# Substitutions in a nanobody designed against YoeB

The target was the bacterial mRNA interferase YoeB.

Target sequence: MPKIAELRPDLQEYIHVHGLWKKWVKAKSLFENNPFHASLNTELLEPKHRAIYSFRLDKKYRALFVYLGEEVEVFAITKHYRKS

Starting nanobody, numbered sequentially along the chain: QVQLVESGGGLVQAGGSLRLSCAASGRIGYIVLMGWYRQAPGKQRELVAAIVGRRGKNYGDFVKGRFTISRGNAKNTVYLQMNSLSVEDTAVYYCAAEEQRDAGVRIRSDNEYDYWGQGTQVTVSS

In silico complex, binder last:
Amino acid sequence: MPKIAELRPDLQEYIHVHGLWKKWVKAKSLFENNPFHASLNTELLEPKHRAIYSFRLDKKYRALFVYLGEEVEVFAITKHYRKS
Amino acid sequence: QVQLVESGGGLVQAGGSLRLSCAASGRIGYIVLMGWYRQAPGKQRELVAAIVGRRGKNYGDFVKGRFTISRGNAKNTVYLQMNSLSVEDTAVYYCAAEEQRDAGVRIRSDNEYDYWGQGTQVTVSS
């Protein structure tokens, strides 16, 4: 099962400032147990060749990540993203 | 505000190697994706290699282990080491970057990347 690498300090701070810590802990636990858990709505983002994925923290926030073999790196937490 | 400058292109014989570099300037903060695309005449632009986040690396299928992307010690610099070059690698190689503007809010235009370099020519002779 994929393991989420330790978050960068600035992402930890973002999660703290926006009151997302409990949602993060739950989503991380679900993801590491089953990345395809329905509540996560894990997606491969367009354009697909970048191999950038997201999973849901809640209705507003998503974590963006890439695979690093056995681990994943979450490199952003975003409230909204859209590519045309 | 970010400017990308490519270097290291040129003429090389088949089987040879080149190292491309790309430096981003005018920006303090995180570039979340930085990498290389290429375009040969009459062909569509295609991914060569990109670094996403701190350690994520992605390569185009045609690379087949011949090319390696890396970050330089210099801030906001990436390198593309290209080994075992063949005539089919002849193309203009473009550096591209996407900036993380805000971890929580992102407003996107129709463009896929925020910044592109002007390109550097790589020509592989047989």
């Amino acid at each position: 099962m994929p393991k989420i690498a330790e978050l960068r300090p600035d992402l930890q701070e973002y999660i703290h400032v926006h009151g997302l810590w409990k949602k993060w802990v739950k989503a991380k636990s679900l993801f590491e147990n089953n990345p395809f858990h329905a509540s996560l709505n894990t997606e491969l983002l367009e354009p697909k060749h970048r191999a950038i994925y997201s999973f849901r923290l809640d209705k507003k926030y998503r974590a963006l990540f890439v695979y690093l073999g056995e681990e994943v790196e979450v490199f952003a937490i975003t409230k909204h993203y859209r590519k045309s | 505000q970010v400017q990308l400058v490519e270097s290291g292109g040129g003429l090389v014989q088949a089987g040879g190697s080149l190292r491309l570099s790309c430096a981003a300037s005018g920006r303090i903060g995180y570039i979340v994706l930085m990498g290389w695309y290429r375009q040969a005449p009459g062909k569509q632009r295609e991914l060569v290699a990109a670094i996403v986040g701190r350690r994520g690396k992605n390569y185009g299928d045609f690379v087949k282990g011949r090319f390696t992307i890396s970050r330089g010690n210099a801030k906001n610099t990436v390198y593309l080491q290209m080994n075992s070059l063949s005539v089919e690698d002849t193309a203009v190689y473009y550096c591209a970057a996407e900036e993380q503007r805000d971890a929580g809010v992102r407003i996107r235009s129709d463009n896929e990347y925020d910044y592109w370099g002007q390109g550097t020519q790589v020509t592989v002779s047989s």

All structures and effects described here came from computation, and none was measured in an experiment.

## Design 1

With Tyr30Ser/Gly104Ser/Glu112Asp, the binder was expected to bind less tightly than the starting design, which remained the incumbent. Binder Tyr30 in CDR1 had only brushed target Arg8. In CDR3, Gly104 had grazed target Ile77 and Thr78, and Glu112 had no stable partner. The variant could not be placed reliably on YoeB, and those faint contacts did not explain the loss.

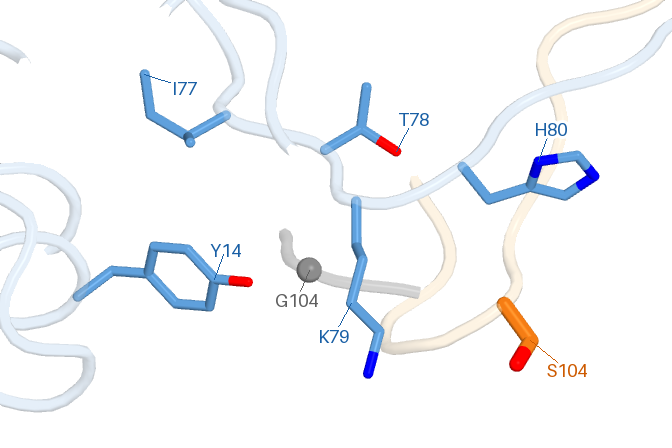
Gly104Ser overlaid on the earlier pose, with the old residue gray, the new one orange and target residues, including Ile77 and Thr78, blue. Each close-up shows one of several predicted models, with close polar atoms joined by dashes; the discussion ignores those that don't recur across predictions.

## Design 2

The predicted consequence of Val52Asp/Gly53Ala/Asp102Gly was weakened binding. Binder Val52 in CDR2 had rested against a hydrophobic patch formed by target Ile52, Val66 and Phe75, whereas the other replaced residues had made only glancing contacts. Pressing a carboxylate into such a patch would strip away its water without offering a polar partner. That was a plausible cause, although no trustworthy pose emerged and the substitutions were not separated.

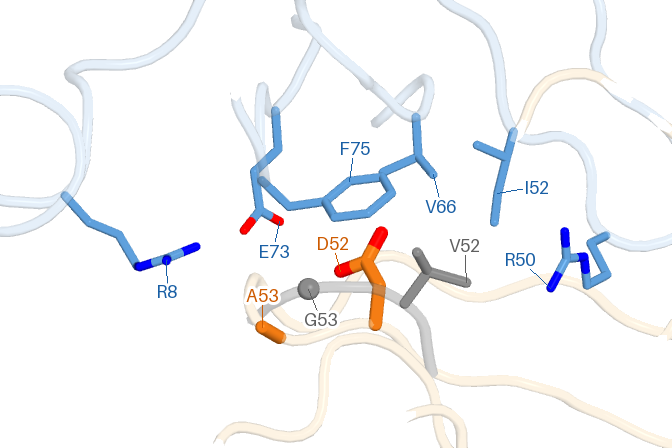
Val52Asp/Gly53Ala overlaid on the earlier pose, near target Ile52, Val66, Glu73 and Phe75.

## Design 3

Once the binder carried Gly53Ser/Ala103Arg, its computed affinity fell. Binder Gly53 had skimmed target Glu73 and Phe75, and binder Ala103 had leaned on target Tyr14. Both replacements added bulk and polarity close to the target, so crowding was possible, but the modelled complex was too uncertain to show it.

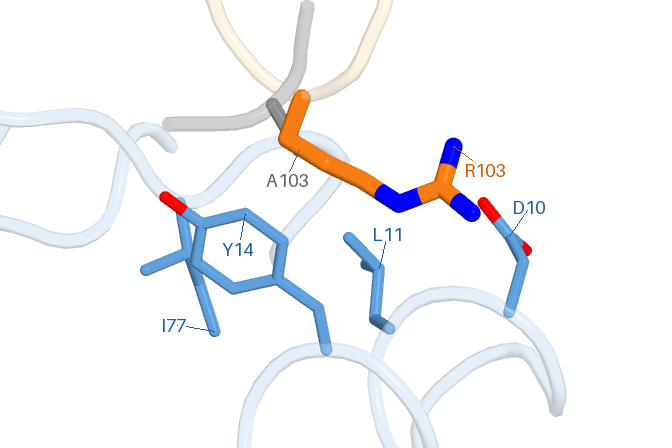
Ala103Arg with target Asp10, Leu11, Tyr14 and Ile77.

## Design 4

Val52Tyr/Arg54Glu improved predicted target engagement, and this design became the incumbent. Binder Tyr52 kept the packing against target Ile52, Val66 and Phe75 and added a hydrogen bond to the backbone of target Arg50. Binder Glu54, like the arginine before it, lay against target Arg8 and made a backbone hydrogen bond to target Glu73. Removing a positive charge beside that target arginine may have helped, though neither substitution could be credited alone.

Elsewhere, binder Gly56, Gln100 and Asp102 gained hydrogen bonds to target Glu73, Ile77 and Tyr14, respectively. Binder Tyr37 lost its hydrogen bond to target His49, while target Arg50 lost its packing with binder Leu33 and its salt bridge with binder Glu98.

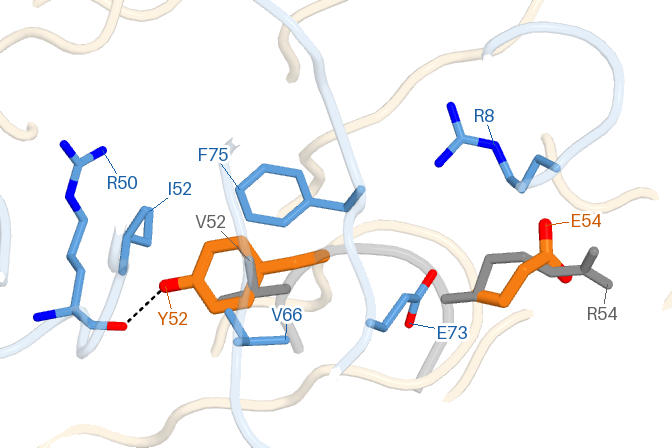
Val52Tyr/Arg54Glu among target Arg8, Arg50, Ile52, Val66, Glu73 and Phe75.

## Design 5

With Gln100Ala/Ala103Gly, the binder was expected to hold YoeB less tightly. Alanine lacked the amide through which binder Gln100 had hydrogen-bonded to the backbone of target Ile77. Binder position 103 remained peripheral, still grazing target Thr78, and binder Val105 came away from target Ala76. Trimming these side chains probably loosened the fit of CDR3 along this target strand.

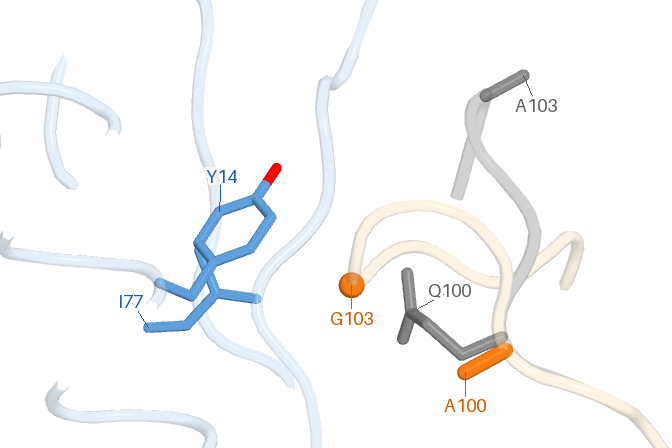
Gln100Ala/Ala103Gly near target Tyr14 and Ile77, with the old binder overlaid on the new pose.

## Design 6

The computed result of Gly104Ser/Arg108Lys was weaker binding. Binder Gly104 had lightly touched target Ile77 and Thr78, as binder Arg108 had target Pro47, Arg50, Tyr81 and Lys83. No dependable pose was found. Lysine preserved the charge, but serine may have restricted a loop shape that glycine allowed, an idea this pairing could not test.

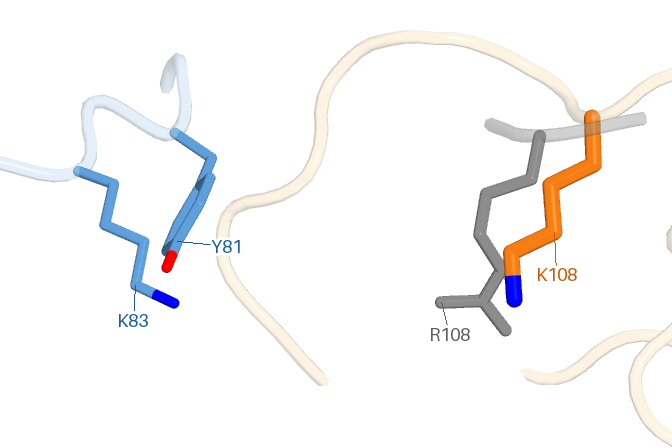
Arg108Lys beside target Tyr81 and Lys83.

## Design 7

When the binder carried Tyr30Phe alone, its predicted affinity dropped. Binder Tyr30 had been lying against target Arg8 and Asp10, and without its hydroxyl the binder could not be positioned with confidence. The hydroxyl may have suited those charged neighbours in this particular incumbent, although it had shown no hydrogen bond to them.

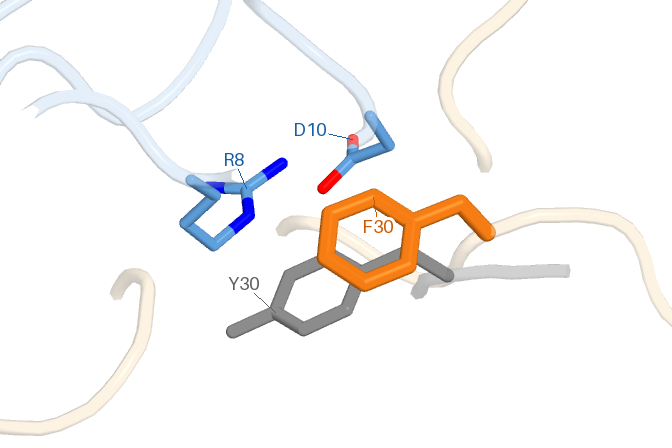
Tyr30Phe overlaid on the earlier pose, beside target Arg8 and Asp10.

## Design 8

Tyr52Ile improved modelled engagement over the incumbent and was carried forward. The binder's new Ile52 covered the same target patch of Ile52, Val66 and Phe75, while giving up the hydrogen bond to the backbone of target Arg50. Because this substitution came alone, it suggested that a compact, branched hydrocarbon fitted the patch well enough to outweigh a lost polar contact.

Around it, binder Gln100 switched its hydrogen bond from target Ile77 to target Arg8. Binder Tyr30 left target Asp10, and binder Gly56 lost its backbone hydrogen bond to target Glu73.

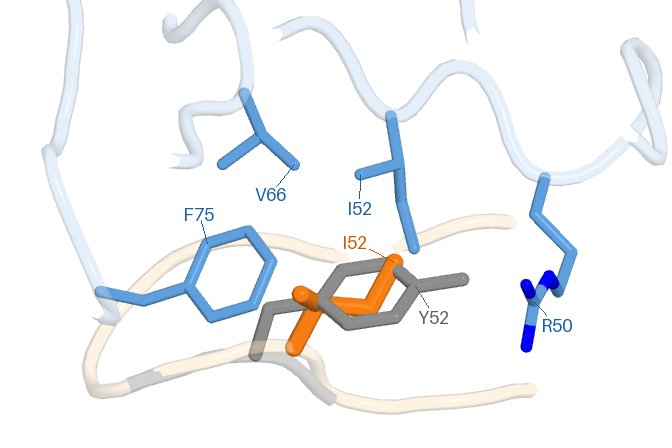
Tyr52Ile with the target's Arg50, Ile52, Val66 and Phe75.

## Design 9

With Tyr30Trp/Arg55Asn/Arg108Ser, looser binding was expected. Binder Trp30 still met target Arg8, and binder Ser108 kept a backbone hydrogen bond to target Arg50. Binder Asn55 retained the packing on target Leu68 and the backbone bond to target Glu73, but lost the salt bridge to target Glu71. Binder Glu54 also came close to the like-charged target Glu73. A poorer charge match with this acidic strand was therefore a likely contributor.

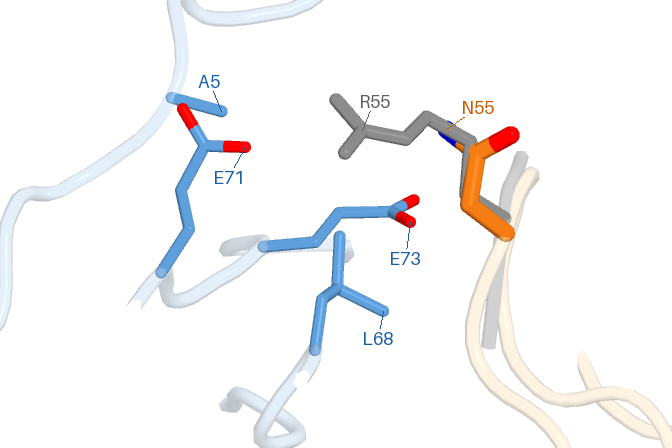
Arg55Asn with target Ala5, Leu68, Glu71 and Glu73.

## Design 10

The predicted consequence of Arg55Gly/Asp102Ile/Ala103Leu was greatly weakened binding. Glycine removed the whole side chain with which binder Arg55 had covered target Leu68 and paired with target Glu71. Binder Asp102 had no lasting contact to lose, while leucine added bulk where binder Ala103 had met target Tyr14. Lost contacts and crowding could both have mattered, but there was no reliable pose in which to check.

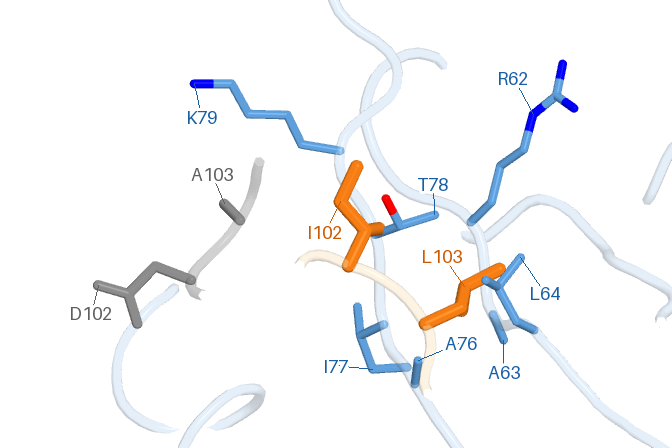
Asp102Ile/Ala103Leu overlaid on the earlier pose, near target Leu64, Ala76, Ile77 and Thr78.

## Design 11

Once the binder carried Ala103Gly/Val105Phe, its computed affinity rose, making this the incumbent. Binder Val105 had offered a backbone hydrogen bond to target Thr78, whereas Phe105 nestled against target Arg50, Ile52, Leu64 and Phe75. Binder Ile107 moved from target Leu64 to target Leu45 and Tyr81, and binder Gly103 kept only a light touch on target Tyr14 and nearby residues. The aromatic ring plausibly extended coverage of the hydrophobic patch, although the glycine may have helped the loop settle.

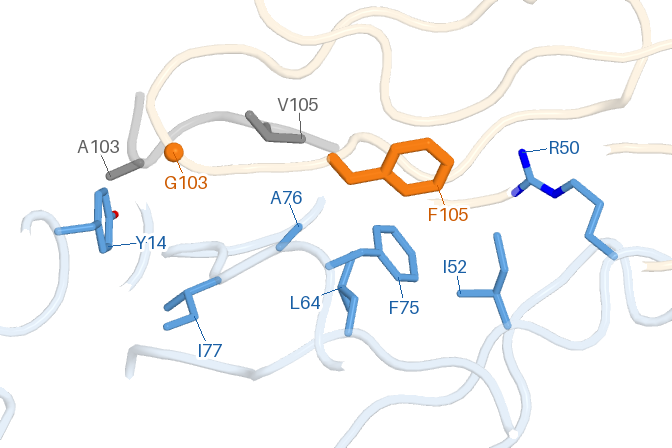
Ala103Gly/Val105Phe with target Tyr14, Arg50, Ile52, Leu64 and Phe75.

## Design 12

Asp102Pro/Gly104Ser/Arg108Lys sharply reduced predicted engagement. The replaced residues had made only marginal contacts, and target Arg50 actually gained a backbone hydrogen bond from binder Lys108, a salt bridge from binder Glu98 and packing from binder Tyr113. However, binder Gln100, Phe105 and Ile107 lost their respective contacts with target Arg8, Ile52 and Tyr81. Adding proline while removing glycine may have bent CDR3 away from its better fit.

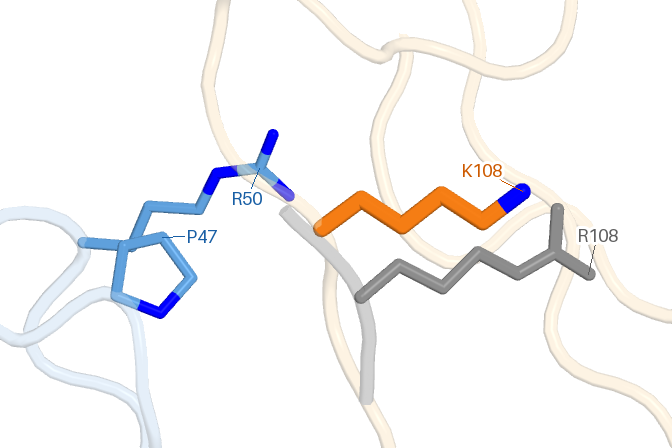
Arg108Lys beside target Pro47 and Arg50.

## Design 13

With Ile52Tyr/Tyr113Glu, the binder was expected to bind far less tightly. Binder Tyr52 regained its hydrogen bond to the backbone of target Arg50. That arginine, which binder Tyr113 had merely brushed, formed salt bridges with binder Glu113 and Glu98. Further backbone hydrogen bonds appeared, though binder Gln100 let go of target Arg8. These contacts did not explain so large a decline, but its direction agreed with the earlier preference for isoleucine.

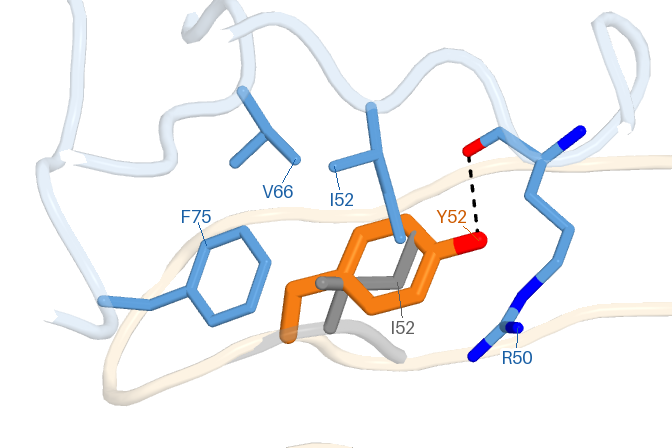
Ile52Tyr with the target's Arg50, Ile52, Val66 and Phe75.

## Design 14

The modelled result of Asp102Tyr/Gly104Ala was weaker binding. Where contacts had been faint, binder Tyr102 now rested on target Tyr14 and hydrogen-bonded to target Asp10, while binder Ala104 and Phe105 made backbone hydrogen bonds to target Thr78. Yet Phe105 again slipped off target Ile52. The added polar contacts may have come at the expense of more useful hydrophobic packing.

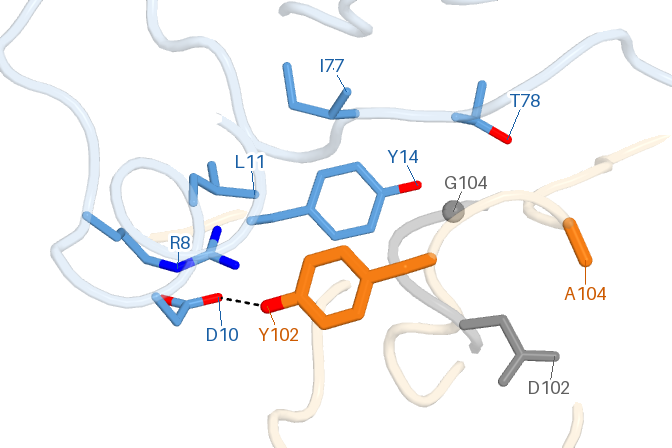
Asp102Tyr/Gly104Ala near target Asp10, Tyr14, Ile77 and Thr78.

## Design 15

When the binder carried Tyr30Gln/Ile107Tyr, its predicted affinity fell. Binder Tyr30 had lain against target Arg8, and binder Ile107 against target Leu45 and Tyr81, but neither replacement found a steady partner. New contacts from binder Asp102 to target Tyr14 and Lys79 apparently did not make up for the missing packing.

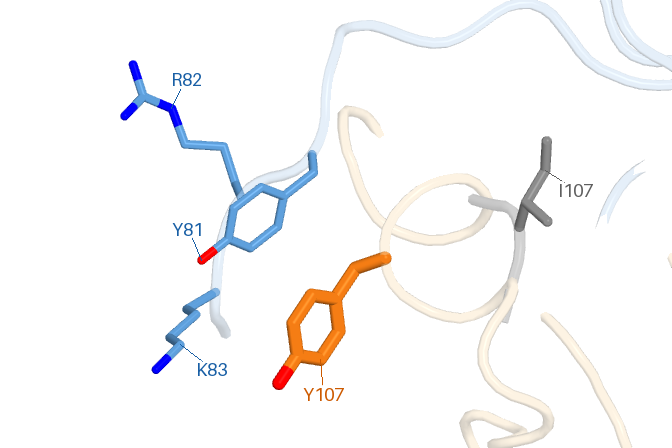
Ile107Tyr near target Tyr81, Arg82 and Lys83, with the old binder overlaid on the new pose.

## Design 16

Val32Pro/Leu33Ile/Gly56Arg improved computed engagement, and all of these substitutions passed into the incumbent. Binder Pro32 kept the contact with target Phe75, and binder Ile33 remained marginal. Binder Arg56 lay against target Val66 and Leu68, which glycine had scarcely reached; arginine's long hydrocarbon stem can cover such surfaces while its charge stays in water.

The pose also shifted. Binder Glu98 formed a salt bridge with target Arg50, binder Gln100 bonded to the backbone of target Ile77, and binder Ile107 met target Glu46. Binder Leu47 and Asn58 lost contacts around target His49 and Arg50. The gain could not be assigned to any single change.

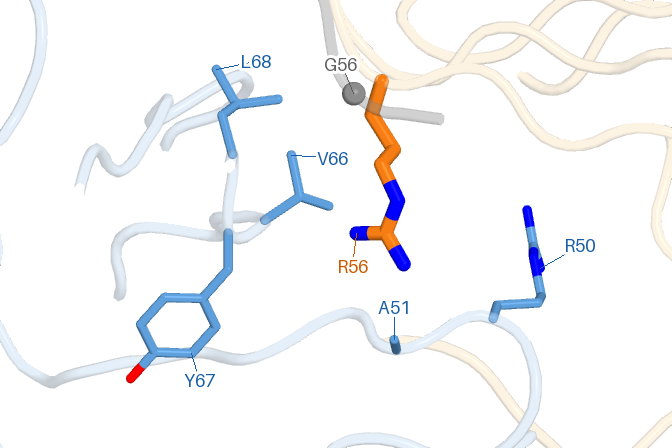
Gly56Arg with target Arg50, Ala51, Val66, Tyr67 and Leu68.

## Design 17

With Tyr30Phe/Arg106Val, the binder was expected to bind about as tightly, so the incumbent stayed. Binder Phe30 preserved the packing against target Arg8, and binder position 106 had no stable contact before or after. Binder Glu54 approached target Glu73 and binder Ile107 left target Glu46, at no evident net cost. Unlike in design 7, Tyr30 had not been resting on target Asp10, which may have made its hydroxyl dispensable.

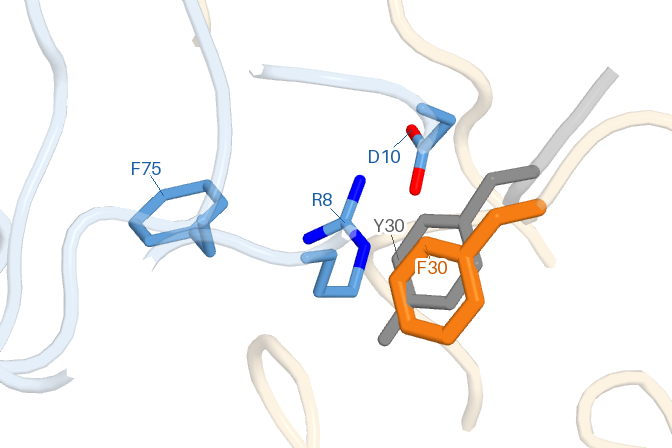
Tyr30Phe with target Arg8, Asp10 and Phe75.

## Design 18

The predicted consequence of Tyr30Phe/Asp102Pro/Asn111Asp was preserved binding, and the substitutions were not kept. The ring at binder position 30 again lay on target Arg8. Binder Pro102 gave up only glancing contacts with target Thr78 and Lys79, and binder position 111 stayed unengaged. The approach of binder Glu54 to target Glu73 recurred and seemed tolerated.

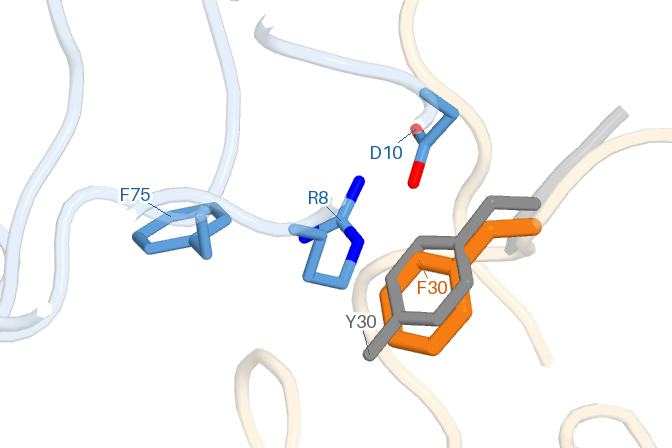
Tyr30Phe beside target Arg8, Asp10 and Phe75.

## Design 19

When the binder carried Asp102Pro alone, its computed affinity held roughly steady, leaving the incumbent in place. Binder Asp102 had grazed target Thr78 and Lys79, and proline similarly grazed target Thr78 and Tyr81. In this background, the position apparently needed neither a charge nor a flexible backbone.

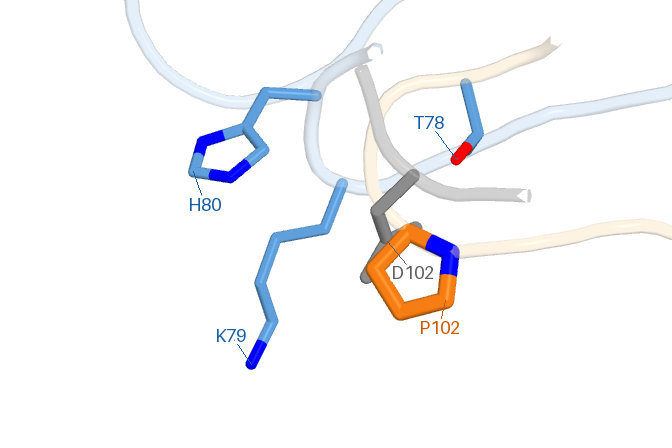
Asp102Pro near target Thr78, Lys79 and His80.

## The final design

Design 16 was the best overall, with far better predicted binding than the start. It carried Val32Pro/Leu33Ile/Val52Ile/Arg54Glu/Gly56Arg/Ala103Gly/Val105Phe, and its interface was modelled with confidence.

Final sequence: QVQLVESGGGLVQAGGSLRLSCAASGRIGYIPIMGWYRQAPGKQRELVAAIIGERRKNYGDFVKGRFTISRGNAKNTVYLQMNSLSVEDTAVYYCAAEEQRDGGFRIRSDNEYDYWGQGTQVTVSS

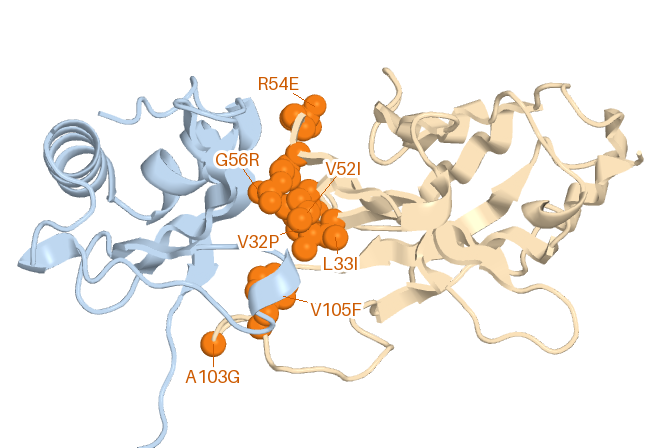
The whole final complex, with YoeB pale blue, the binder pale orange and side chains that differ from the start as orange spheres.

## What YoeB wanted from a binder

The predictions favored hydrophobic coverage of target Ile52, Leu64, Val66, Leu68 and Phe75. Isoleucine at binder position 52 had the clearest support, having beaten tyrosine in a direct comparison. Binder Pro32, the stem of Arg56 and the ring of Phe105 completed that coverage, although each arrived with other substitutions.

Around this patch, the favored designs matched the target's charges and backbone. Binder Arg55 paired with target Glu71, the backbones of binder Glu54 and Arg55 bonded to target Glu73, and binder Glu98 and Glu112 ended in salt bridges with target Arg50. Binder Glu54 and an aromatic ring at position 30 lay against target Arg8, the amide of binder Gln100 reached the backbone of target Ile77, and binder Ile107 rested on target Glu46.

The predictions disfavored designs that put a charge at binder position 52, removed binder Arg55, Gln100 or Ile107, or gave binder Gly104 a side chain, though all of that evidence came from combined substitutions. Extra hydrogen bonds and salt bridges did not reliably improve predicted binding, particularly when hydrophobic packing was lost along the way.